The target is a UEV domain-containing protein from Rotaria socialis.

Target sequence: MVKQSQNEIDQMVQRARPTNRDLVRRDITHGINLPISNLVLKLKEYYYNDGNSKELLCLDGTVACEYKGNRYYIPIEIWFQQDHPNVPPLAYVKPTSDMFVSTASRDVQPDGTIIIPYIKNWRHPNSDLQTLLKAIVNSTAIF

Starting binder sequence: NNDDDEDSKYLVMVKFLRKLKSGEYVTVDSVKIPAKNKREGRKIVKLMKRIAKKNGLEPFILLLPGEKQ

Modelled complex:
């Protein structure tokens, strides 16, 4: 399995200049290295509802879940807000044309936004990306 | 386009939701349906959308690729 180098991660974090640089770098590193993670860190434009945009760190790819002995991959994006980890990341299930996510559930909004208790109750230092990724997999796998 | 069909199983995950007067949604029922390939998964997605509509429920449906065979 090929993972991003720590040097690549460090360079993107420096360019993004989040408020809590060392905490963000560590949180990303711990999350991206989970066995269930097939996420790649990117620096992408995030577009707000008012039309403004900001270049944010984004984890893009899949997390693995299991059902009846088979492994399946949940496509997600995780966007790091400027004041992370004091605030939760913005987490989305990435819909493909074959998915239908037009209606909110307790765990996911119609636009793909993931809203689970772990995110709602996010509190640094007890909350982190590693545990969030596990919670996302648990939520989907338990349906 | 069948490129994804050749190499993996899929899992269809469905929640059937009802909107409460508060504006919140609750899950009325949920199902997980394995599919042998993407084409079968797409057919299952379409079927689940029709079942939800027939029953006055809002569907939430994921089509997840599985590990390649």
């Amino acid at each position: 399995m090929v993972k991003q180098s720590q040097n690549e991660i460090d360079q993107m974090v420096q360019r993004a200049r989040p408020t809590n640089r060392d905490l963000v770098r560590r949180d990303i590193t711990h999350g991206i290295n989970l066995p269930i993670s097939n996420l790649v860190l990117k620096l992408k434009e995030y577009y707000y509802n008012d039309g403004n945009s900001k270049e944010l760190l984004c984890l893009d790819g899949t997390v693995a879940c299991e059902y009846k002995g088979n492994r399946y991959y949940i496509p997600i994006e995780i966007w790091f807000q400027q004041d992370h980890p004091n605030v939760p990341p913005l987490a989305y299930v990435k819909p493909t044309s074959d998915m239908f996510v037009s209606t909110a559930s307790r765990d996911v909004q119609p636009d793909g936004t993931i809203i689970i208790p772990y995110i709602k109750n996010w509190r640094h230092p007890n909350s982190d990306l590693q545990t969030l990724l596990k919670a996302i997999v648990n939520s989907t796998a338990i349906f | 386009n069948n490129d994804d069909d050749e190499d993996s199983k899929y899992l269809v995950m469905v929640k059937f939701l009802r909107k409460l007067k508060s504006g919140e949604y609750v899950t009325v029922d949920s199902v997980k349906i394995p599919a042998k390939n993407k084409r079968e998964g797409r057919k299952i997605v379409k079927l689940m959308k029709r079942i939800a509509k027939k029953n006055g429920l809002e569907p939430f449906i994921l089509l997840l690729p599985g590990e390649k065979q």

However plausible they seem, the structures and binding effects described here are computed predictions, not measurements.

## Mutant 1

What happens when the starting binder, our first incumbent, receives R42Y, K49L, L64P and G66E? It becomes a far poorer predicted binder, with no reliable pose. In the incumbent, helix residues R42 and K49 respectively form a salt bridge with target D98 and rest on target F100. L64, in strand 3, lies against target Y72, Y73 and I74, which loop residue G66 approaches only loosely. Tyrosine cannot keep the salt bridge and proline tends to disrupt strands, so either could contribute.

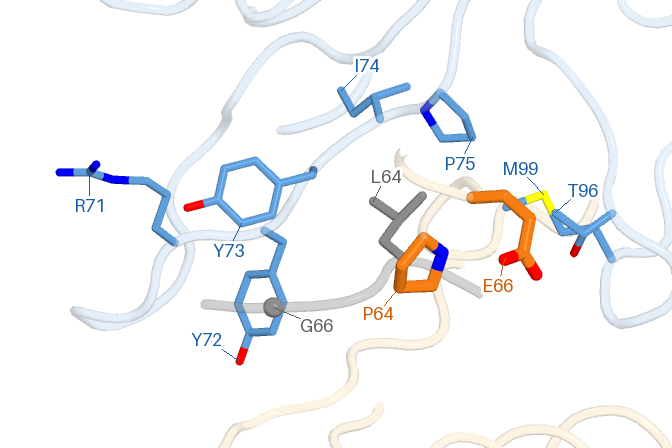
L64P and G66E near target R71, Y72, Y73 and I74, with the mutant laid onto the earlier pose, old side chains gray, new ones orange and target residues blue. These views use one predicted model apiece and draw its polar contacts as dashes; a bond that most other predictions lack is treated as absent in the text.

## Mutant 2

How does the binder respond to L17Y in strand 1 and F60N in strand 3? The modelled interaction gets stronger. Binder position 17 shifts from target T103 and S105 to A104 and S105. F60 lay against target V101, V108 and F143, whereas N60 keeps V101 and hydrogen-bonds to the backbone of target S102. A small polar group may suit this exposed backbone, though the tyrosine could equally explain the gain. This mutant becomes the incumbent.

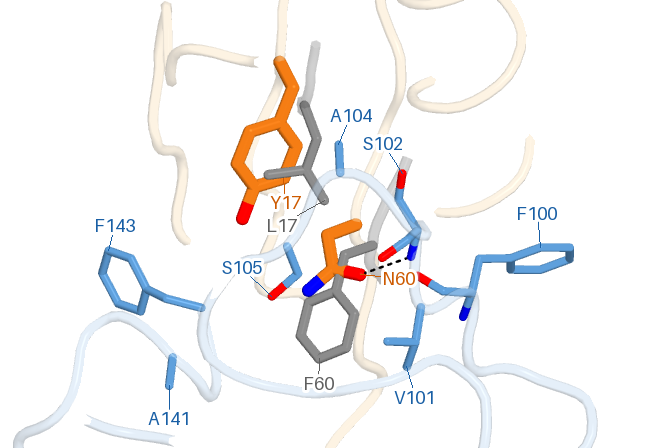
F60N and L17Y beside target V101, S102, A104, S105 and F143.

## Mutant 3

What do P34Y in strand 2, K49F in the helix and E67S in the last loop do together? The mutant is much less likely to bind, by the model, and cannot be placed with confidence. The incumbent's P34 sits on target Y67 and its K49 on target F100. Its E67 lies along target R71 and Y73, holding R71 through a backbone hydrogen bond and a salt bridge. Serine lacks that reach and charge, and the new rings may crowd their neighbours, but without a pose these are guesses.

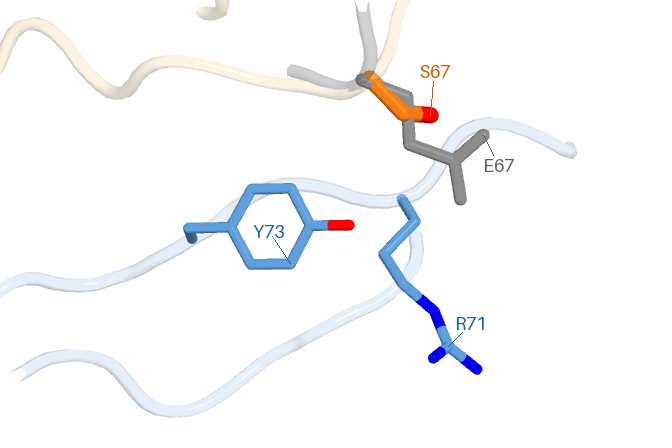
E67S with target R71 and Y73.

## Mutant 4

Suppose the mutations are K49V and E67F instead? The result is a poorer predicted binder. The short V49 loses steady contact with target F100, while F67 gives up target R71 and only grazes Y73. Elsewhere, binder N60 loses its bond to target S102, and binder Y17 moves toward target R106 and D107. Both original side chains are long and flexible, and their reach may matter.

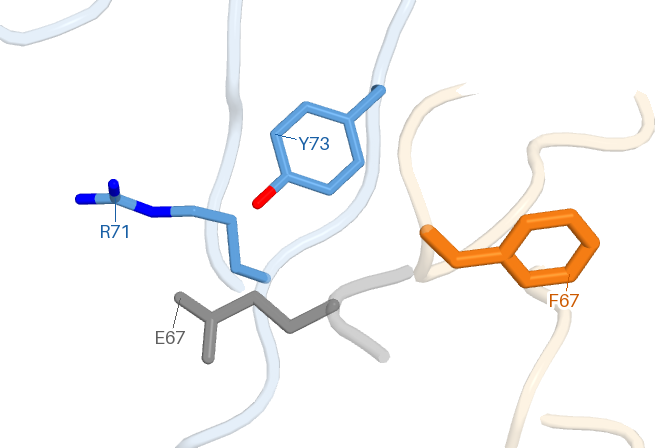
E67F next to target R71 and Y73.

## Mutant 5

Where do Y17E and the helix mutations K38N and K49R lead? The modelled interaction gets much weaker. Binder E17 leaves target A104 and S105 and merely brushes R106. N38 gains a hydrogen bond to the backbone of target D98, which K38 hardly reached, and R49 stays on target F100. Replacing a broad ring with a charged group is a plausible cost, although it is not tested alone.

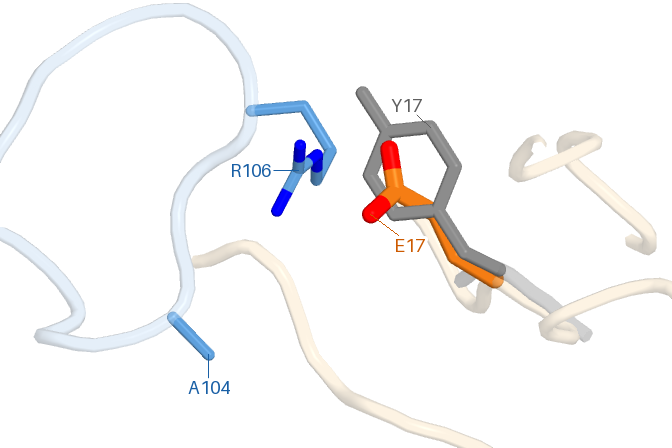
Y17E near target A104 and R106, with the old binder laid onto the new pose.

## Mutant 6

What about S8R in the first loop, Y17F, S30I in strand 2 and K49R? This is a better predicted binder. F17 covers target A104 and S105 as tyrosine did, so the hydroxyl appears dispensable. R49 keeps target F100, and binder I61 now packs against that ring too. Positions 8 and 30 have no lasting target contact before or after. K49R also appeared in the previous mutant, so it guarantees nothing by itself. All four mutations pass into the new incumbent.

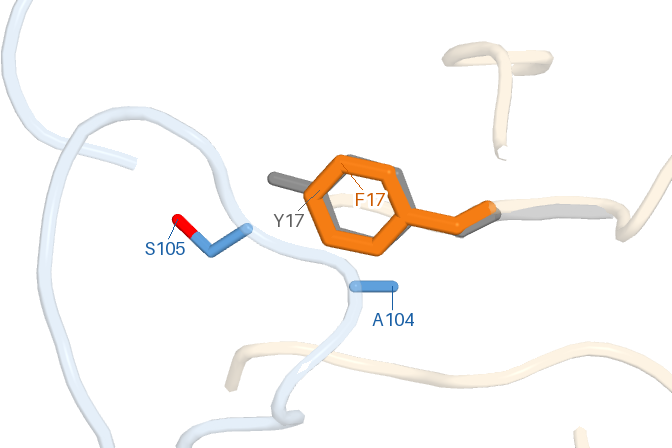
Y17F with target A104 and S105.

## Mutant 7

How does the incumbent take K9Y in the first loop, Y25T in strand 2 and E67Y? By the model, it becomes far less likely to bind. Binder position 9 stays marginal, near target Y72. T25 loses the contact Y25 made with target A104. The binder's Y67 retains the backbone bond to target R71 and contact with Y73, but loses the packing and salt bridge with R71. These losses at opposite ends of the interface may add up.

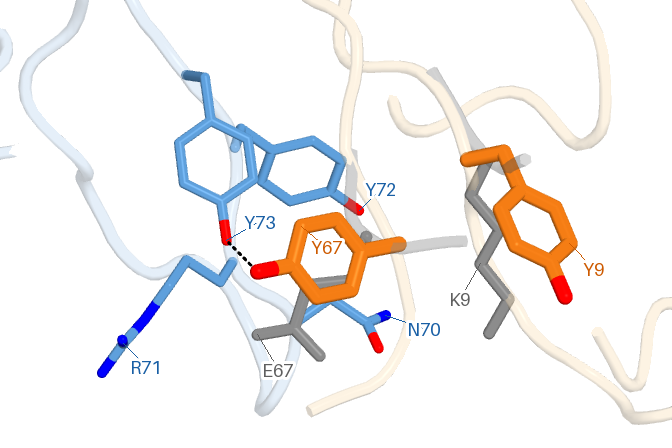
E67Y and K9Y near target N70, R71, Y72 and Y73.

## Mutant 8

What follows from F17N together with I61Y and L64S in strand 3? The mutant is a much poorer predicted binder. N17 lets go of target A104 and S105, and S64 only skims target Y72 and I74, where leucine was well seated. Y61 preserves the packing and backbone bond with target F100 and adds M99, while binder V45 loses F100. Small polar side chains probably cannot replace the nonpolar surface removed at 17 and 64.

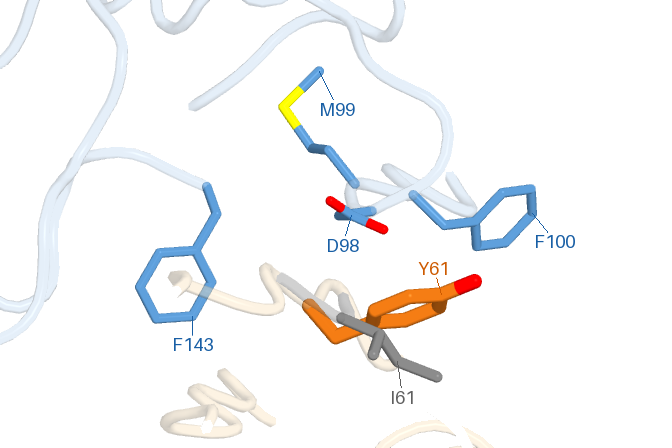
I61Y among target D98, M99, F100 and F143.

## Mutant 9

Is the picture different with K15M, R42K, L64V and E67T? The modelled interaction again weakens greatly. In strand 1, M15 still touches target F143 but lacks lysine's hydrogen bond to its backbone. K42 preserves the salt bridge to target D98, and V64 meets target Y73 as well as Y72 and I74. T67 keeps the backbone bond to target R71 but loses its side-chain interactions with it. The lost polar contacts may matter, as may valine's shorter shape.

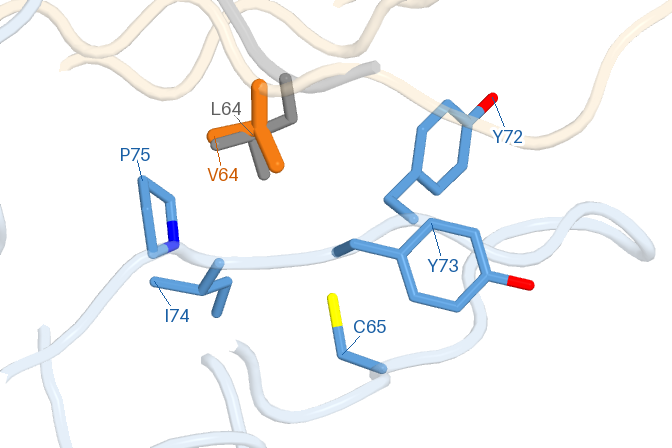
L64V beside target C65, Y72, Y73, I74 and P75.

## Mutant 10

What is the effect of T27E and D29E, both in strand 2? The modelled interaction stays about the same. Neither binder position holds the target before or after, which probably explains the tolerance. Binder I30 picks up target T140 without evident benefit, and the incumbent stays.

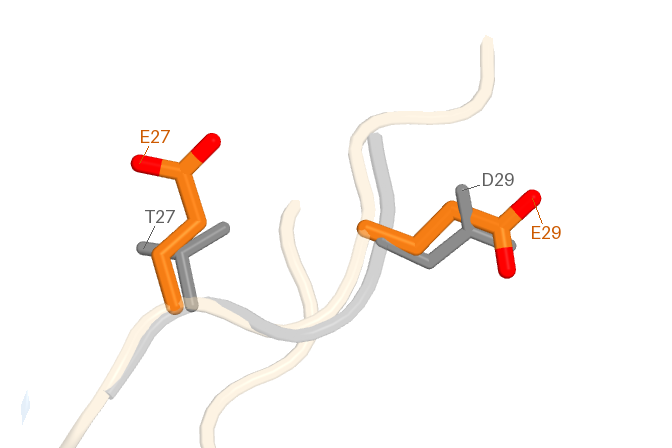
T27E and D29E, with no target residue close enough to be drawn.

## Mutant 11

How do P34W, R42Y and the strand 3 mutations E58S and L62Y fare? They give a far poorer predicted binder, for which no dependable pose emerges. In the incumbent, P34 meets target Y67, R42 pairs with target D98, E58 hydrogen-bonds to target S102, and L62 nestles against target M99 and F143. Introducing three large rings while removing two charges could upset the fit in several ways.

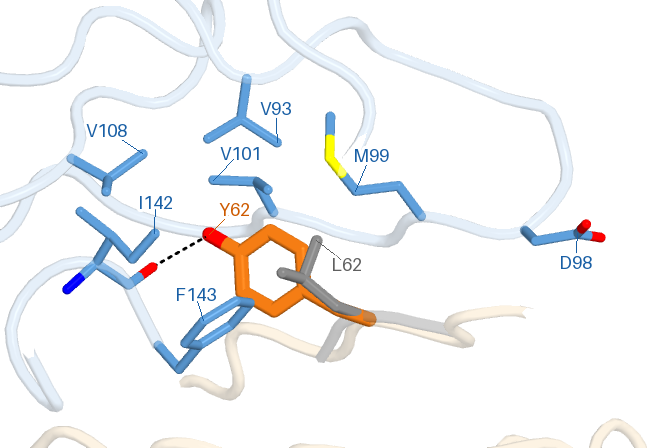
L62Y with target V93, M99, V101 and F143.

## Mutant 12

What comes of K9P, K53E in the helix and P65E in strand 3? The mutant is more likely to bind, by the model. Binder position 9 remains peripheral, 53 has no stable target contact, and E65 keeps proline's backbone bond to target Y73. Binder E67 even loses its salt bridge to target R71, so that bridge seems optional. The contacts do not explain the gain, though glutamate may suit a strand better than proline. This becomes the incumbent.

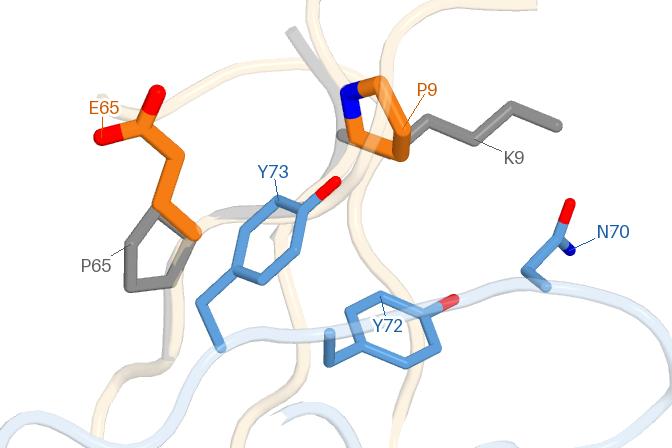
P65E and K9P near target N70, Y72 and Y73.

## Mutant 13

What if strand 3 carries I61E and L64I? The modelled interaction gets far weaker. E61 loses both the backbone bond and the packing with target F100, and binder F17 comes away from target A104 and S105. I64 still meets target Y72 and I74 and adds Y73. A charge beside the F100 ring is the likelier problem, but isoleucine's different branching cannot be excluded.

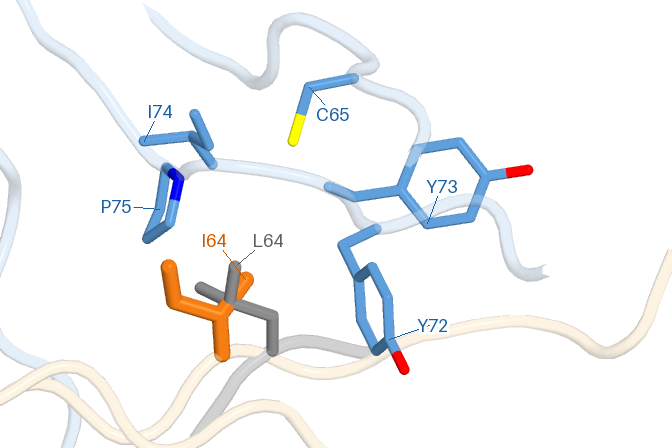
L64I beside target C65, Y72, Y73, I74 and P75.

## Mutant 14

How does the combination of F17V, L62Y, L63N and E67Y compare? It is much less likely to bind, by the model. V17 keeps target A104 but loses S105. In strand 3, Y62 adds target V93 and V101 to M99 and F143, and N63 stays on target D98. The binder's Y67 keeps its backbone bond to target R71 but no longer packs against it. Tyrosine at 62 may be too bulky despite its wider reach, though the other mutations cloud that inference.

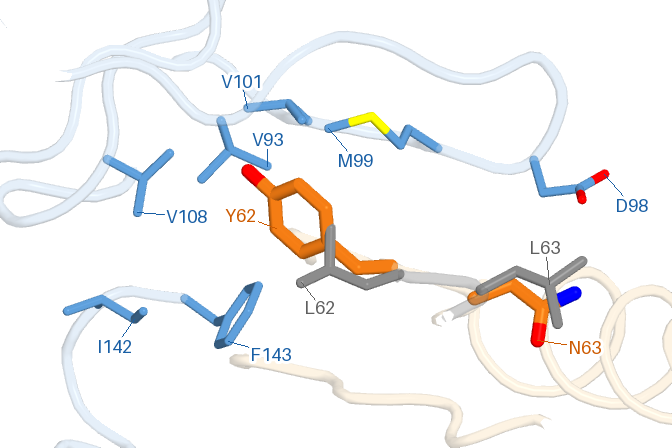
L62Y and L63N among target V93, D98, M99, V101 and F143.

## Mutant 15

What do E24W, I30V and K32F in strand 2 achieve alongside R49M? They yield a poorer predicted binder. W24 comes just within reach of target R106, and position 30 still lacks a steady partner. F32 keeps target Y67 but trades lysine's hydrogen bond to target S139 for packing on T140, while binder P34 loses target Y67. M49 remains on target F100. The lost bond or the removal of positive charges may be responsible.

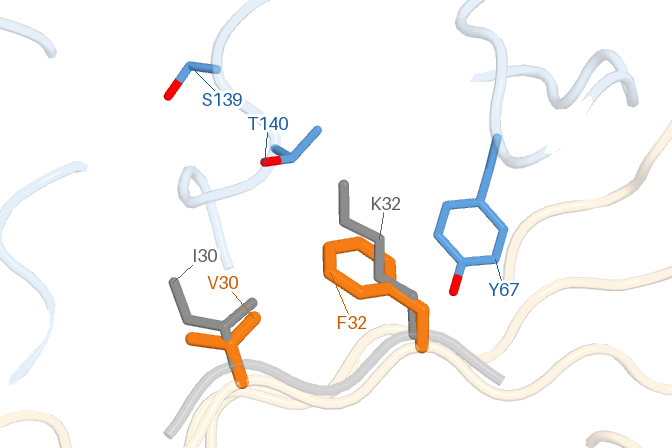
K32F and I30V near target Y67, S139 and T140.

## Mutant 16

What happens with M13V in strand 1 and L63A in strand 3? The modelled interaction becomes much weaker. V13 still touches target F143, while position 63 switches from target D98 to M99. Binder K15 and E58 lose their hydrogen bonds to target F143 and S102, and binder V45 leaves target F100. Shrinking these side chains may loosen the support for neighbouring contacts.

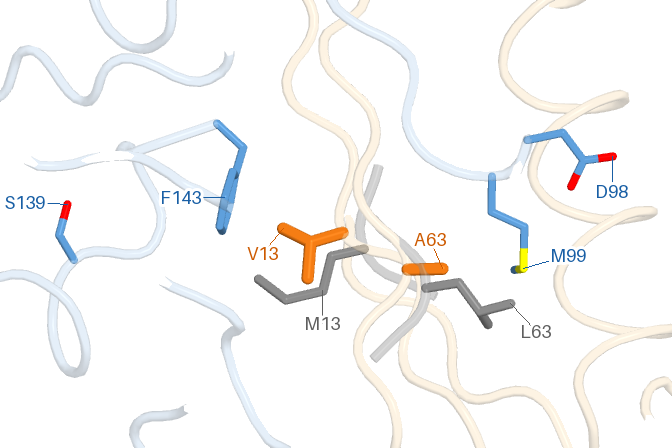
M13V and L63A with target D98, M99, S139 and F143.

## The resulting design

Mutant 12 is the best overall, a far better predicted binder than the start, with a confidently modelled interface. It carries S8R, K9P, L17F, S30I, K49R, K53E, F60N and P65E.

Final binder sequence: NNDDDEDRPYLVMVKFFRKLKSGEYVTVDIVKIPAKNKREGRKIVKLMRRIAEKNGLEPNILLLEGEKQ

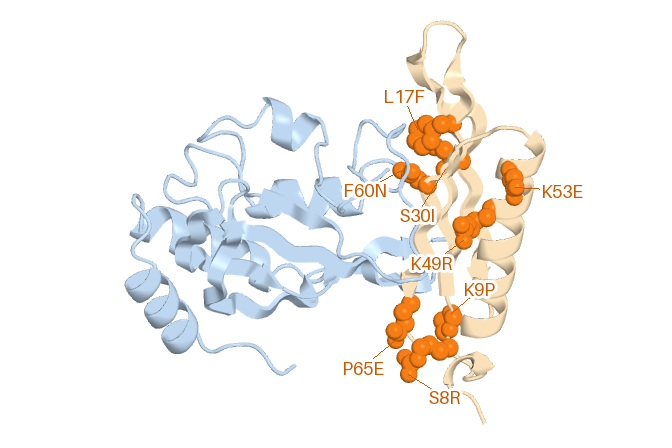
The whole final complex, with the target pale blue, the binder pale orange and side chains that differ from the start as orange spheres.

## What this target wants

The predictions favor a binder whose strand 3 and following loop make backbone hydrogen bonds to target F100, Y73 and R71, from binder positions 61, 65 and 67. Around these they favor medium-sized nonpolar side chains: I61 on target F100, L62 on M99 and F143, L63 beside D98, and L64 on Y72 and I74. Binder L11 and P34 cover target Y67, and M13 meets target F143.

Near target A104 and S105, the favored designs have aromatic rings at binder 17 and 25, with polar N60 and E58 bonding to target S102. They also keep long charged side chains: K15 at target F143, K32 at S139, R42 at D98, lysine or arginine at 49 over F100, and E67 along R71.

The predictions argue against small or charged replacements at binder 17, a charge at 61, bulky rings at 34, 42 or 62, nonpolar residues at 49, and replacing L63, L64 or E67. Because every mutant combines mutations, these are patterns across designs, and none is an isolated effect.